Designing an antibody Fv against a Fibrobacter VapC toxin

The target was a VapC family toxin from a type II toxin-antitoxin system of Fibrobacter sp. Every structure and binding outcome here came from computation, and none was measured.

Target sequence: MATESSQKLKVYAETTFFSYLTGRLTTDRLVTYRQMLTRSWWTNVAPLCEVFVSQHVIAEAKDGDSEQADKRLSSIAGVSELDGFKPEVIELARKLIDGFAVPKTEGADALHIATAAYYGMDVLLTWNCKHMANPFTLPKTKKILEAAGFACPNVTTPERFMEDQENE

Starting design: VH: QVQLVQSGAEVKKPGASVKVSCKASGYTFTDYAMNWVRQAPGQGLEWMGNILISLNKTNYNEKFKNRVTMTRDTSTSTVYMELSSLRSEDTAVYYCAREASYSFDYWGQGTLVTVSS VL: DIVMTQSPDSLAVSLGERATINCKSSQSLLDDDDDFIYLTWYQQKPGQPPKLLIYWASRRYSGVPDRFSGSGSGTDFTLTISSLQAEDVAVYYCQNQYAYPLTFGGGTKVEIK

Folding the sequences together gives this model.
Amino acid sequence: MATESSQKLKVYAETTFFSYLTGRLTTDRLVTYRQMLTRSWWTNVAPLCEVFVSQHVIAEAKDGDSEQADKRLSSIAGVSELDGFKPEVIELARKLIDGFAVPKTEGADALHIATAAYYGMDVLLTWNCKHMANPFTLPKTKKILEAAGFACPNVTTPERFMEDQENE
Amino acid sequence: QVQLVQSGAEVKKPGASVKVSCKASGYTFTDYAMNWVRQAPGQGLEWMGNILISLNKTNYNEKFKNRVTMTRDTSTSTVYMELSSLRSEDTAVYYCAREASYSFDYWGQGTLVTVSS
Amino acid sequence: DIVMTQSPDSLAVSLGERATINCKSSQSLLDDDDDFIYLTWYQQKPGQPPKLLIYWASRRYSGVPDRFSGSGSGTDFTLTISSLQAEDVAVYYCQNQYAYPLTFGGGTKVEIK
């Protein structure tokens, strides 16, 4: 039924998601647990969603060790790409920084939020709790986006997303 | 509904091995980790290790120094814990526990393992 | 290894009164990246497996009565039962969920006075 595909959540997955999806297994408790959850989300939840990235995700995925970068880029292959370089997106990111929702030094984080909001994403999926899924700054983010005429996406982690689905 | 059903009580002699099973039902087995926790009579809880099911990755408490092995069978949704070179101080109730949100939300009924000469 | 120390070992409280259980970790359980505190509390009644009460130091698990609350900083944690009920007689354990091994505290036995 066309209603089911039109009701699919639109999810913007930023770079930290792909880092945990493809990263080398470690002995670190939190890293390996996030790796497990990220793979579970990708396998069980992603097929039920419309998943998107932008040029900002791709640019970040190229960074660092070349073997790991290749793995991240391979996992992004085939994911729908939003134009994160539209002037309206860049201006929205500046508003987030000027309004202190995102630190001035974290321009890429502001671009992820702005891209997700501009294109009407339901969810911004991230492991970046410090600068994106941060309960201290999210109310500012929401106010700035709404003042600019955009709904604020649900900025959340794979863990939180799956926890919310279990409780629904 | 989530349910973890463990194998029955075991009596072993020192030096033997024991393999305890934990069969999961009511949830997507591969989405979670399974932990093993033991409790000696009248004592507290002791974490033995876990297995991250989808990764097939184990993490063991070093105290058990290569005496413990945890495996899973995704076709039967079952986790196994094998403890070798048993000693009398290994007498305990052994629990499996599902891990979600950095907490153990569902526990098996426990398996008493008695080690006596 | 992160050492988890509970106090007191045993606590007798009158019905309807407040019970307070303390737990201290040898290292911080606060993760700087996500600001969560990886400390979990369990209740164990005689002859039963443990039951989850509180995770992330302060979040009640589904179905846990409101009289149970958790609080704490990176190394010092408290479980509070605001009005003790008869069914709350149990041993309570804190657990490190931040780093392997996932160590438990020694337990606190709560009894009715």

Residues are numbered sequentially along each chain, and those without a heavy-chain or light-chain label belong to the target.

The starting Fv sat on a mostly helical surface. Heavy-chain A33, L52 and L55 gathered around target M36, while heavy-chain D31 hydrogen-bonded to S40 and N44. Target R29 formed a salt bridge with heavy-chain E99 and lay against light-chain CDR3. Tyrosines from both chains covered L30, and light-chain D31 and D34 paired with R34.

Round 1. Introducing heavy-chain N50L lowered predicted binding. Both side chains only grazed target R29, so the contacts do not explain the decline. Possibly a polar amide suited this spot near a charged arginine better than a hydrocarbon did. The starting design was kept.

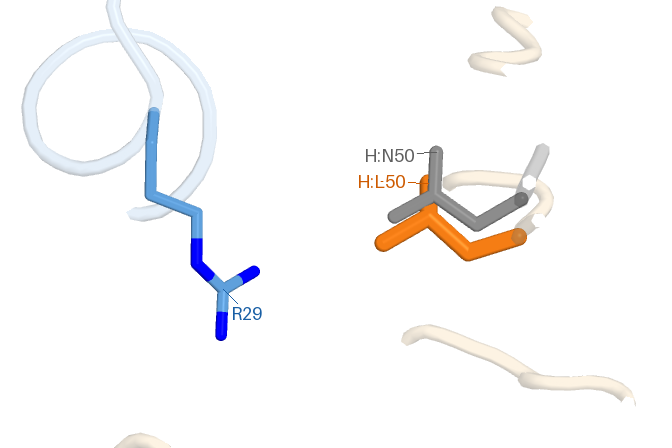
Heavy-chain N50L near target R29, with the old side chain gray, the new one orange and target residues blue, as in all close-ups. Each close-up shows one of several predicted models, with close polar atoms joined by dashes; the text counts only contacts that most of the models share.

Round 2. In a word, the prediction for heavy-chain D31N was neutral. The asparagine kept the hydrogen bond to target N44 but lost the one to S40. Heavy-chain T28 and T30 gained hydrogen bonds while light-chain salt bridges to R34 and E163 disappeared, perhaps an even trade. The mutation was not adopted.

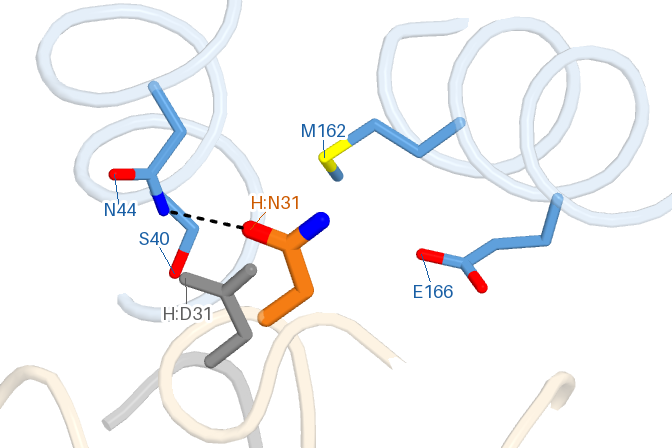
Heavy-chain D31N with target S40, N44, M162 and E166.

Round 3. Heavy-chain L55V with light-chain Y98K left modelled binding about as it was. The shorter valine still rested on target L25 and R39 but no longer reached M36. The lysine lay against L30 as the tyrosine had, presumably using its hydrocarbon stem. Neither was carried forward.

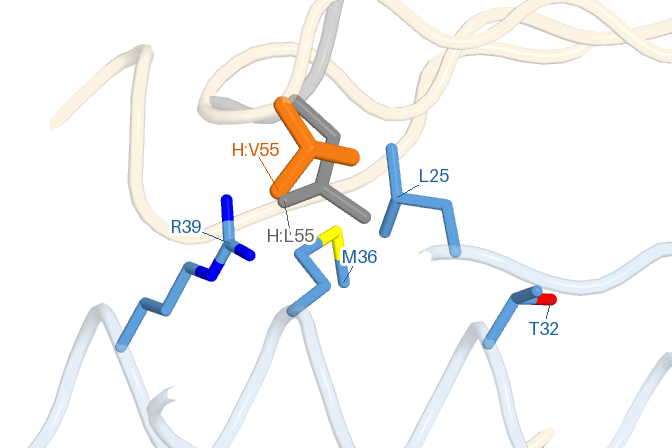
Heavy-chain L55V with target L25, T32, M36 and R39.

Round 4. Introducing light-chain Y98V left predicted binding intact. Where the tyrosine had packed against target L30, valine merely brushed R29 and L30. Together with round 3, this suggested that the ring contributed little. The starting design remained the best so far.

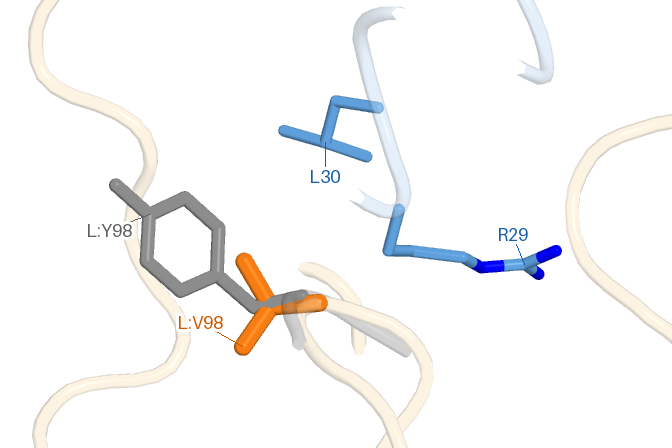
Light-chain Y98V beside target R29 and L30.

Round 5. For heavy-chain I53P with light-chain L102F, the computed verdict was worse. Heavy-chain position 53 made no lasting target contact either way, and the phenylalanine met R29 as the leucine had, although light-chain Q97 lost its side-chain hydrogen bond to that arginine. Proline may have constrained its loop, or the ring may have crowded R29, but the effects could not be separated. Both were dropped.

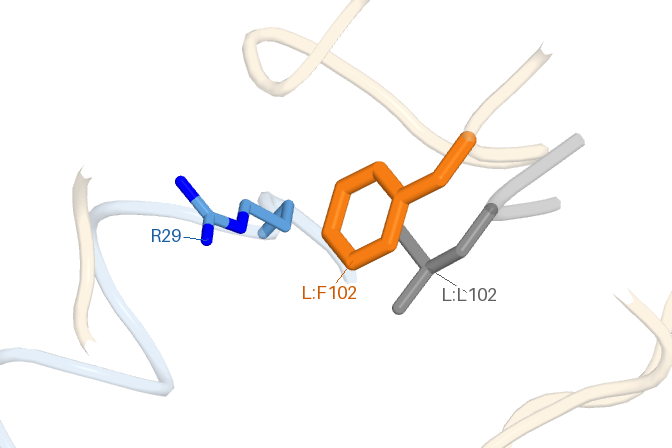
Light-chain L102F beside target R29.

Round 6. Heavy-chain Y32W strengthened predicted binding. The tyrosine had only skimmed target M36 and E166, whereas tryptophan packed against L37, E159, M162 and E163 and hydrogen-bonded to E166. Its broad indole ring probably suited this patch by covering hydrophobic side chains while offering an NH to an acid. Heavy-chain T30 and S54 also gained hydrogen bonds, though a few contacts elsewhere lapsed. This became the best design so far.

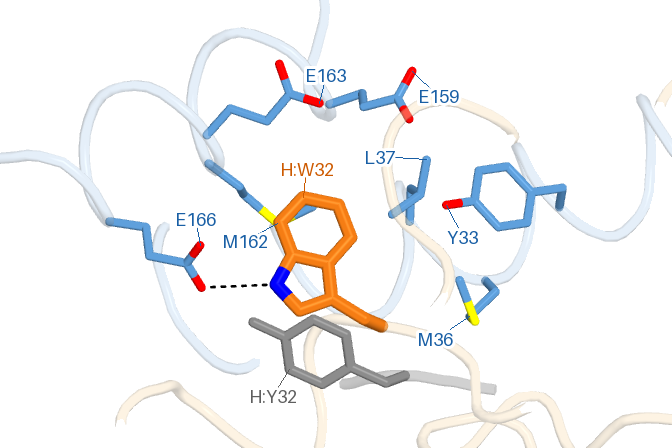
Heavy-chain Y32W with target Y33, M36, L37, E159, M162, E163 and E166.

Round 7. Introducing light-chain Y100G lowered modelled binding. The tyrosine had lain against target R29, which glycine hardly reached, and heavy-chain Y102 lost its packing there too. Aromatic rings pair well with arginine, so the change likely removed useful cover and may have loosened the loop. The tyrosine stayed.

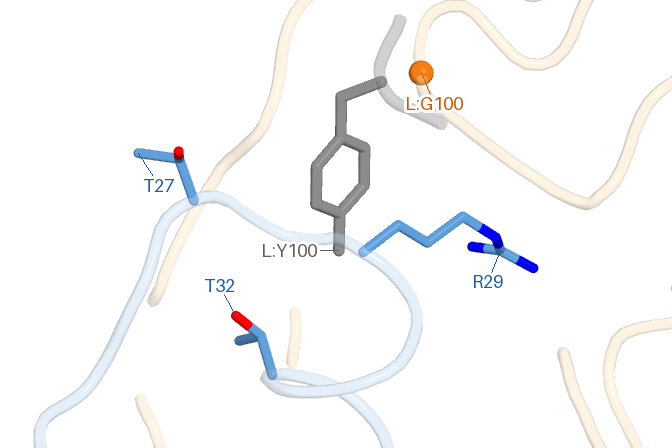
Light-chain Y100G with target T27, R29 and T32.

Round 8. Summed up in a word, light-chain F36Y with light-chain Q97M was predicted to be better. The phenylalanine had grazed target C129, and the tyrosine made no persistent target contact. Methionine kept the backbone hydrogen bond to R29 but gave up glutamine's side-chain bond, and light-chain D32 lost a bond to K130. These contacts do not explain the gain, and neither mutation could be credited alone. Both entered the best design so far.

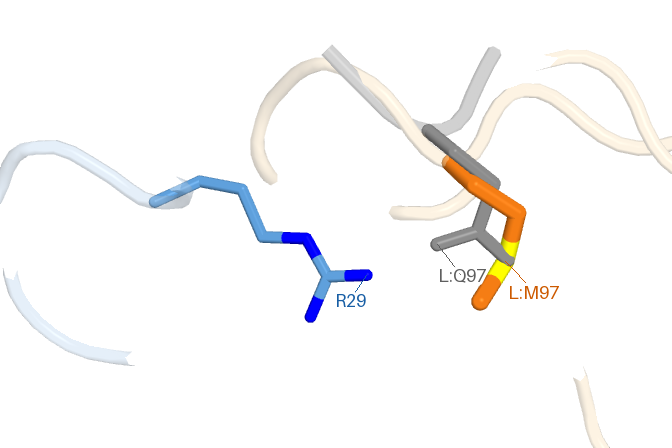
Light-chain Q97M beside target R29.

Round 9. Heavy-chain N50Q left computed binding essentially unchanged. Glutamine, like asparagine, sat at the fringe of target R29. Since leucine had fared worse in round 1, polarity seemed to matter more here than exact length. The asparagine was retained.

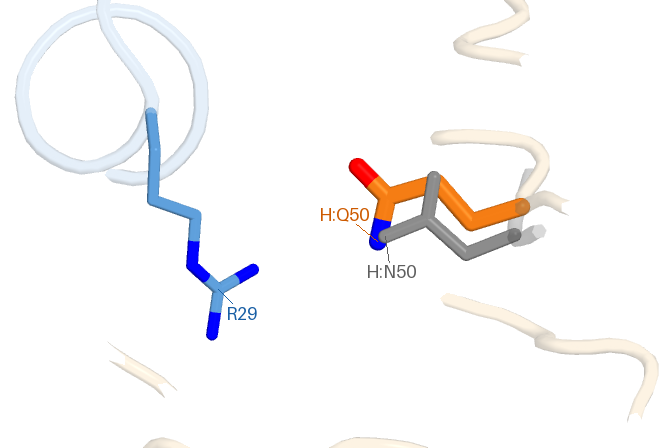
Heavy-chain N50Q near target R29.

Round 10. Introducing heavy-chain W32Y with heavy-chain L52I lowered predicted binding sharply. Going back to tyrosine gave up the packing on target L37 and M162 and the hydrogen bond to E166, and heavy-chain T30 lost its bonds to S40 and N44. Isoleucine touched T32 and M36 just as leucine had. Round 6 pointed to the missing tryptophan as a likely cause, though the isoleucine may have added to the loss. Neither was kept.

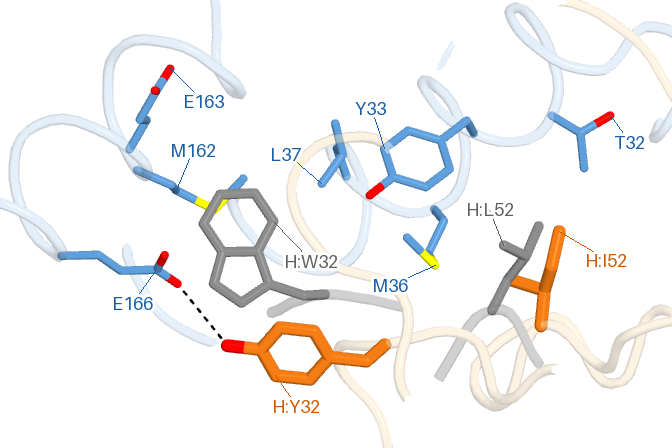
Heavy-chain W32Y and L52I with target T32, Y33, M36, L37, M162, E163 and E166.

Round 11. The one-word prediction for heavy-chain A33T was worse. Alanine had packed against target M36, but the larger threonine made only glancing contact with Y33 and M36, and heavy-chain S54 lost its hydrogen bond to the M36 backbone. A branched, polar side chain may have fitted poorly in this close space. The alanine stayed.

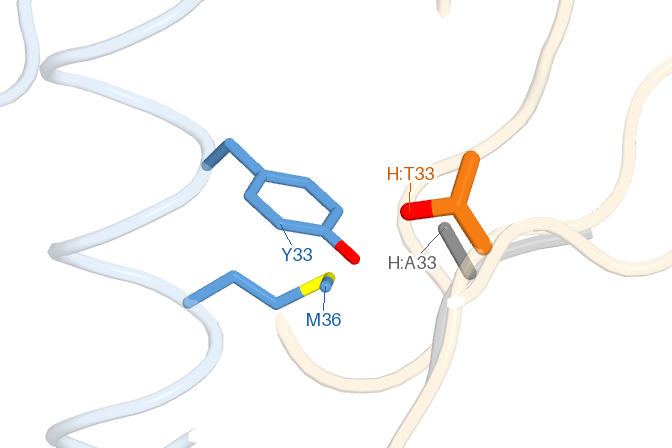
Heavy-chain A33T with target Y33 and M36.

Round 12. Heavy-chain D31N, tried on the best design so far, strengthened predicted binding. Here the aspartate had sat close to target E166, another negative charge. The neutral asparagine kept the bonds to S40 and N44 and added packing on M162, while heavy-chain W32 regained E159 and light-chain D31 paired with R34. Relief of repulsion was a plausible cause: the starting design, where this mutation was neutral, had shown no such close pairing of acids. The mutation was carried forward.

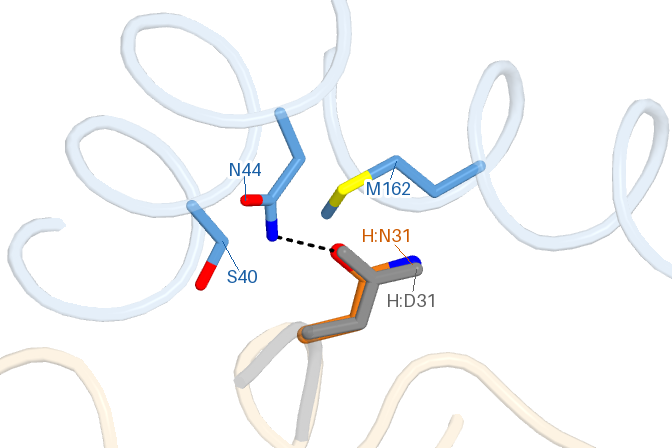
Heavy-chain D31N with target S40, N44 and M162.

Round 13. Introducing heavy-chain L52Q lowered modelled binding. Glutamine preserved leucine's packing on target T32 and M36 and even added a hydrogen bond to T32. Burying a polar amide against methionine may have cost more than that bond returned. The leucine was kept.

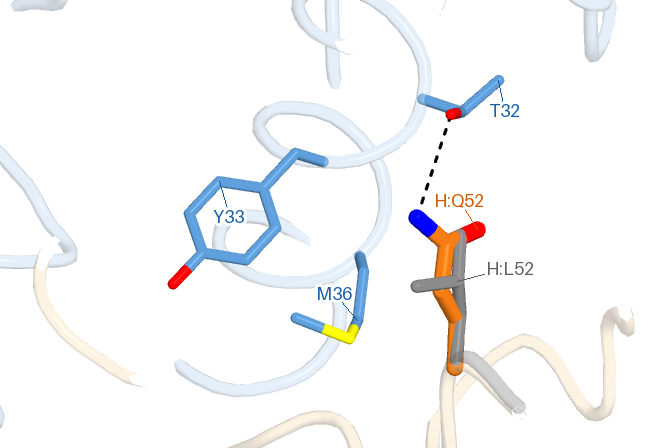
Heavy-chain L52Q with target T32, Y33 and M36.

Round 14. Heavy-chain N31W with heavy-chain W32L was, in short, predicted to be far worse. The new tryptophan spread over target S40, N44, V45 and M162 but lacked asparagine's hydrogen bond to N44. Leucine only brushed M36, leaving behind the old tryptophan's patch around L37, M162 and E166. Moving the big ring along by one residue apparently could not replace that fit, though neither mutation was tested alone. Both were discarded.

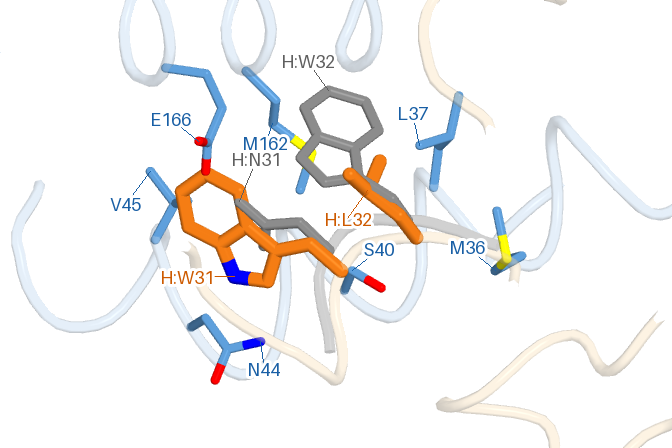
Heavy-chain N31W and W32L with target M36, L37, S40, N44, V45, M162 and E166.

Round 15. Heavy-chain S101G weakened computed binding. The serine had been making backbone hydrogen bonds to target E159 and E163, with its hydroxyl also bonding to E163. Glycine kept only the backbone bonds, so the missing hydroxyl, perhaps along with added flexibility, probably accounted for the decline. The serine stayed.

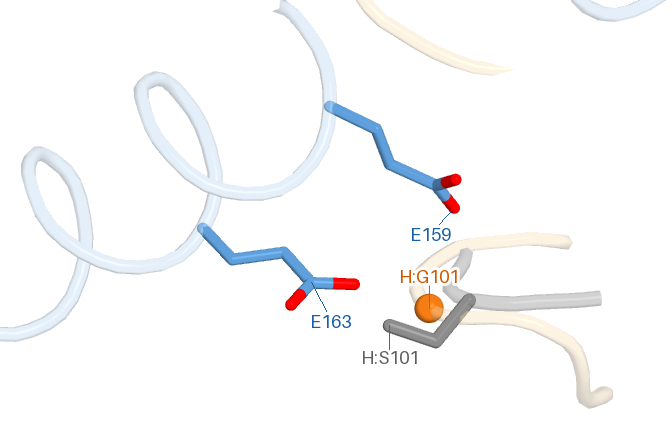
Heavy-chain S101G with target E159 and E163.

The best design overall came from round 12 and carried heavy-chain D31N and Y32W with light-chain F36Y and Q97M. Its predicted binding was far better than that of the start, and its interface was modelled with confidence.

Final design: VH: QVQLVQSGAEVKKPGASVKVSCKASGYTFTNWAMNWVRQAPGQGLEWMGNILISLNKTNYNEKFKNRVTMTRDTSTSTVYMELSSLRSEDTAVYYCAREASYSFDYWGQGTLVTVSS VL: DIVMTQSPDSLAVSLGERATINCKSSQSLLDDDDDYIYLTWYQQKPGQPPKLLIYWASRRYSGVPDRFSGSGSGTDFTLTISSLQAEDVAVYYCQNMYAYPLTFGGGTKVEIK

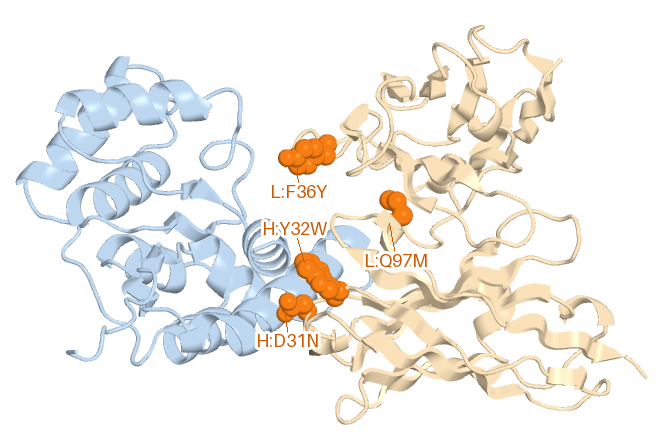
The whole final complex, with the target pale blue, the binder pale orange and side chains that differ from the start as orange spheres.

For this target, the predictions favored above all a tryptophan at heavy-chain 32, covering L37 and M162 and bonding to E166. Beside it, they preferred a neutral amide at heavy-chain 31 for N44 and a serine hydroxyl at heavy-chain 101 for E163. Around M36, they favored a small alanine at heavy-chain 33 and a hydrophobic leucine at heavy-chain 52. Target R29 was best served by an aromatic ring at light-chain 100 and a polar residue at heavy-chain 50, alongside the untested salt bridge from heavy-chain E99. Light-chain Y36 and M97 were favored as a pair, while light-chain 98 tolerated change.

The predictions argued against an acid close to E166, glycine in place of a contacting side chain, polar replacements beside M36, and combinations that removed the tryptophan at heavy-chain 32.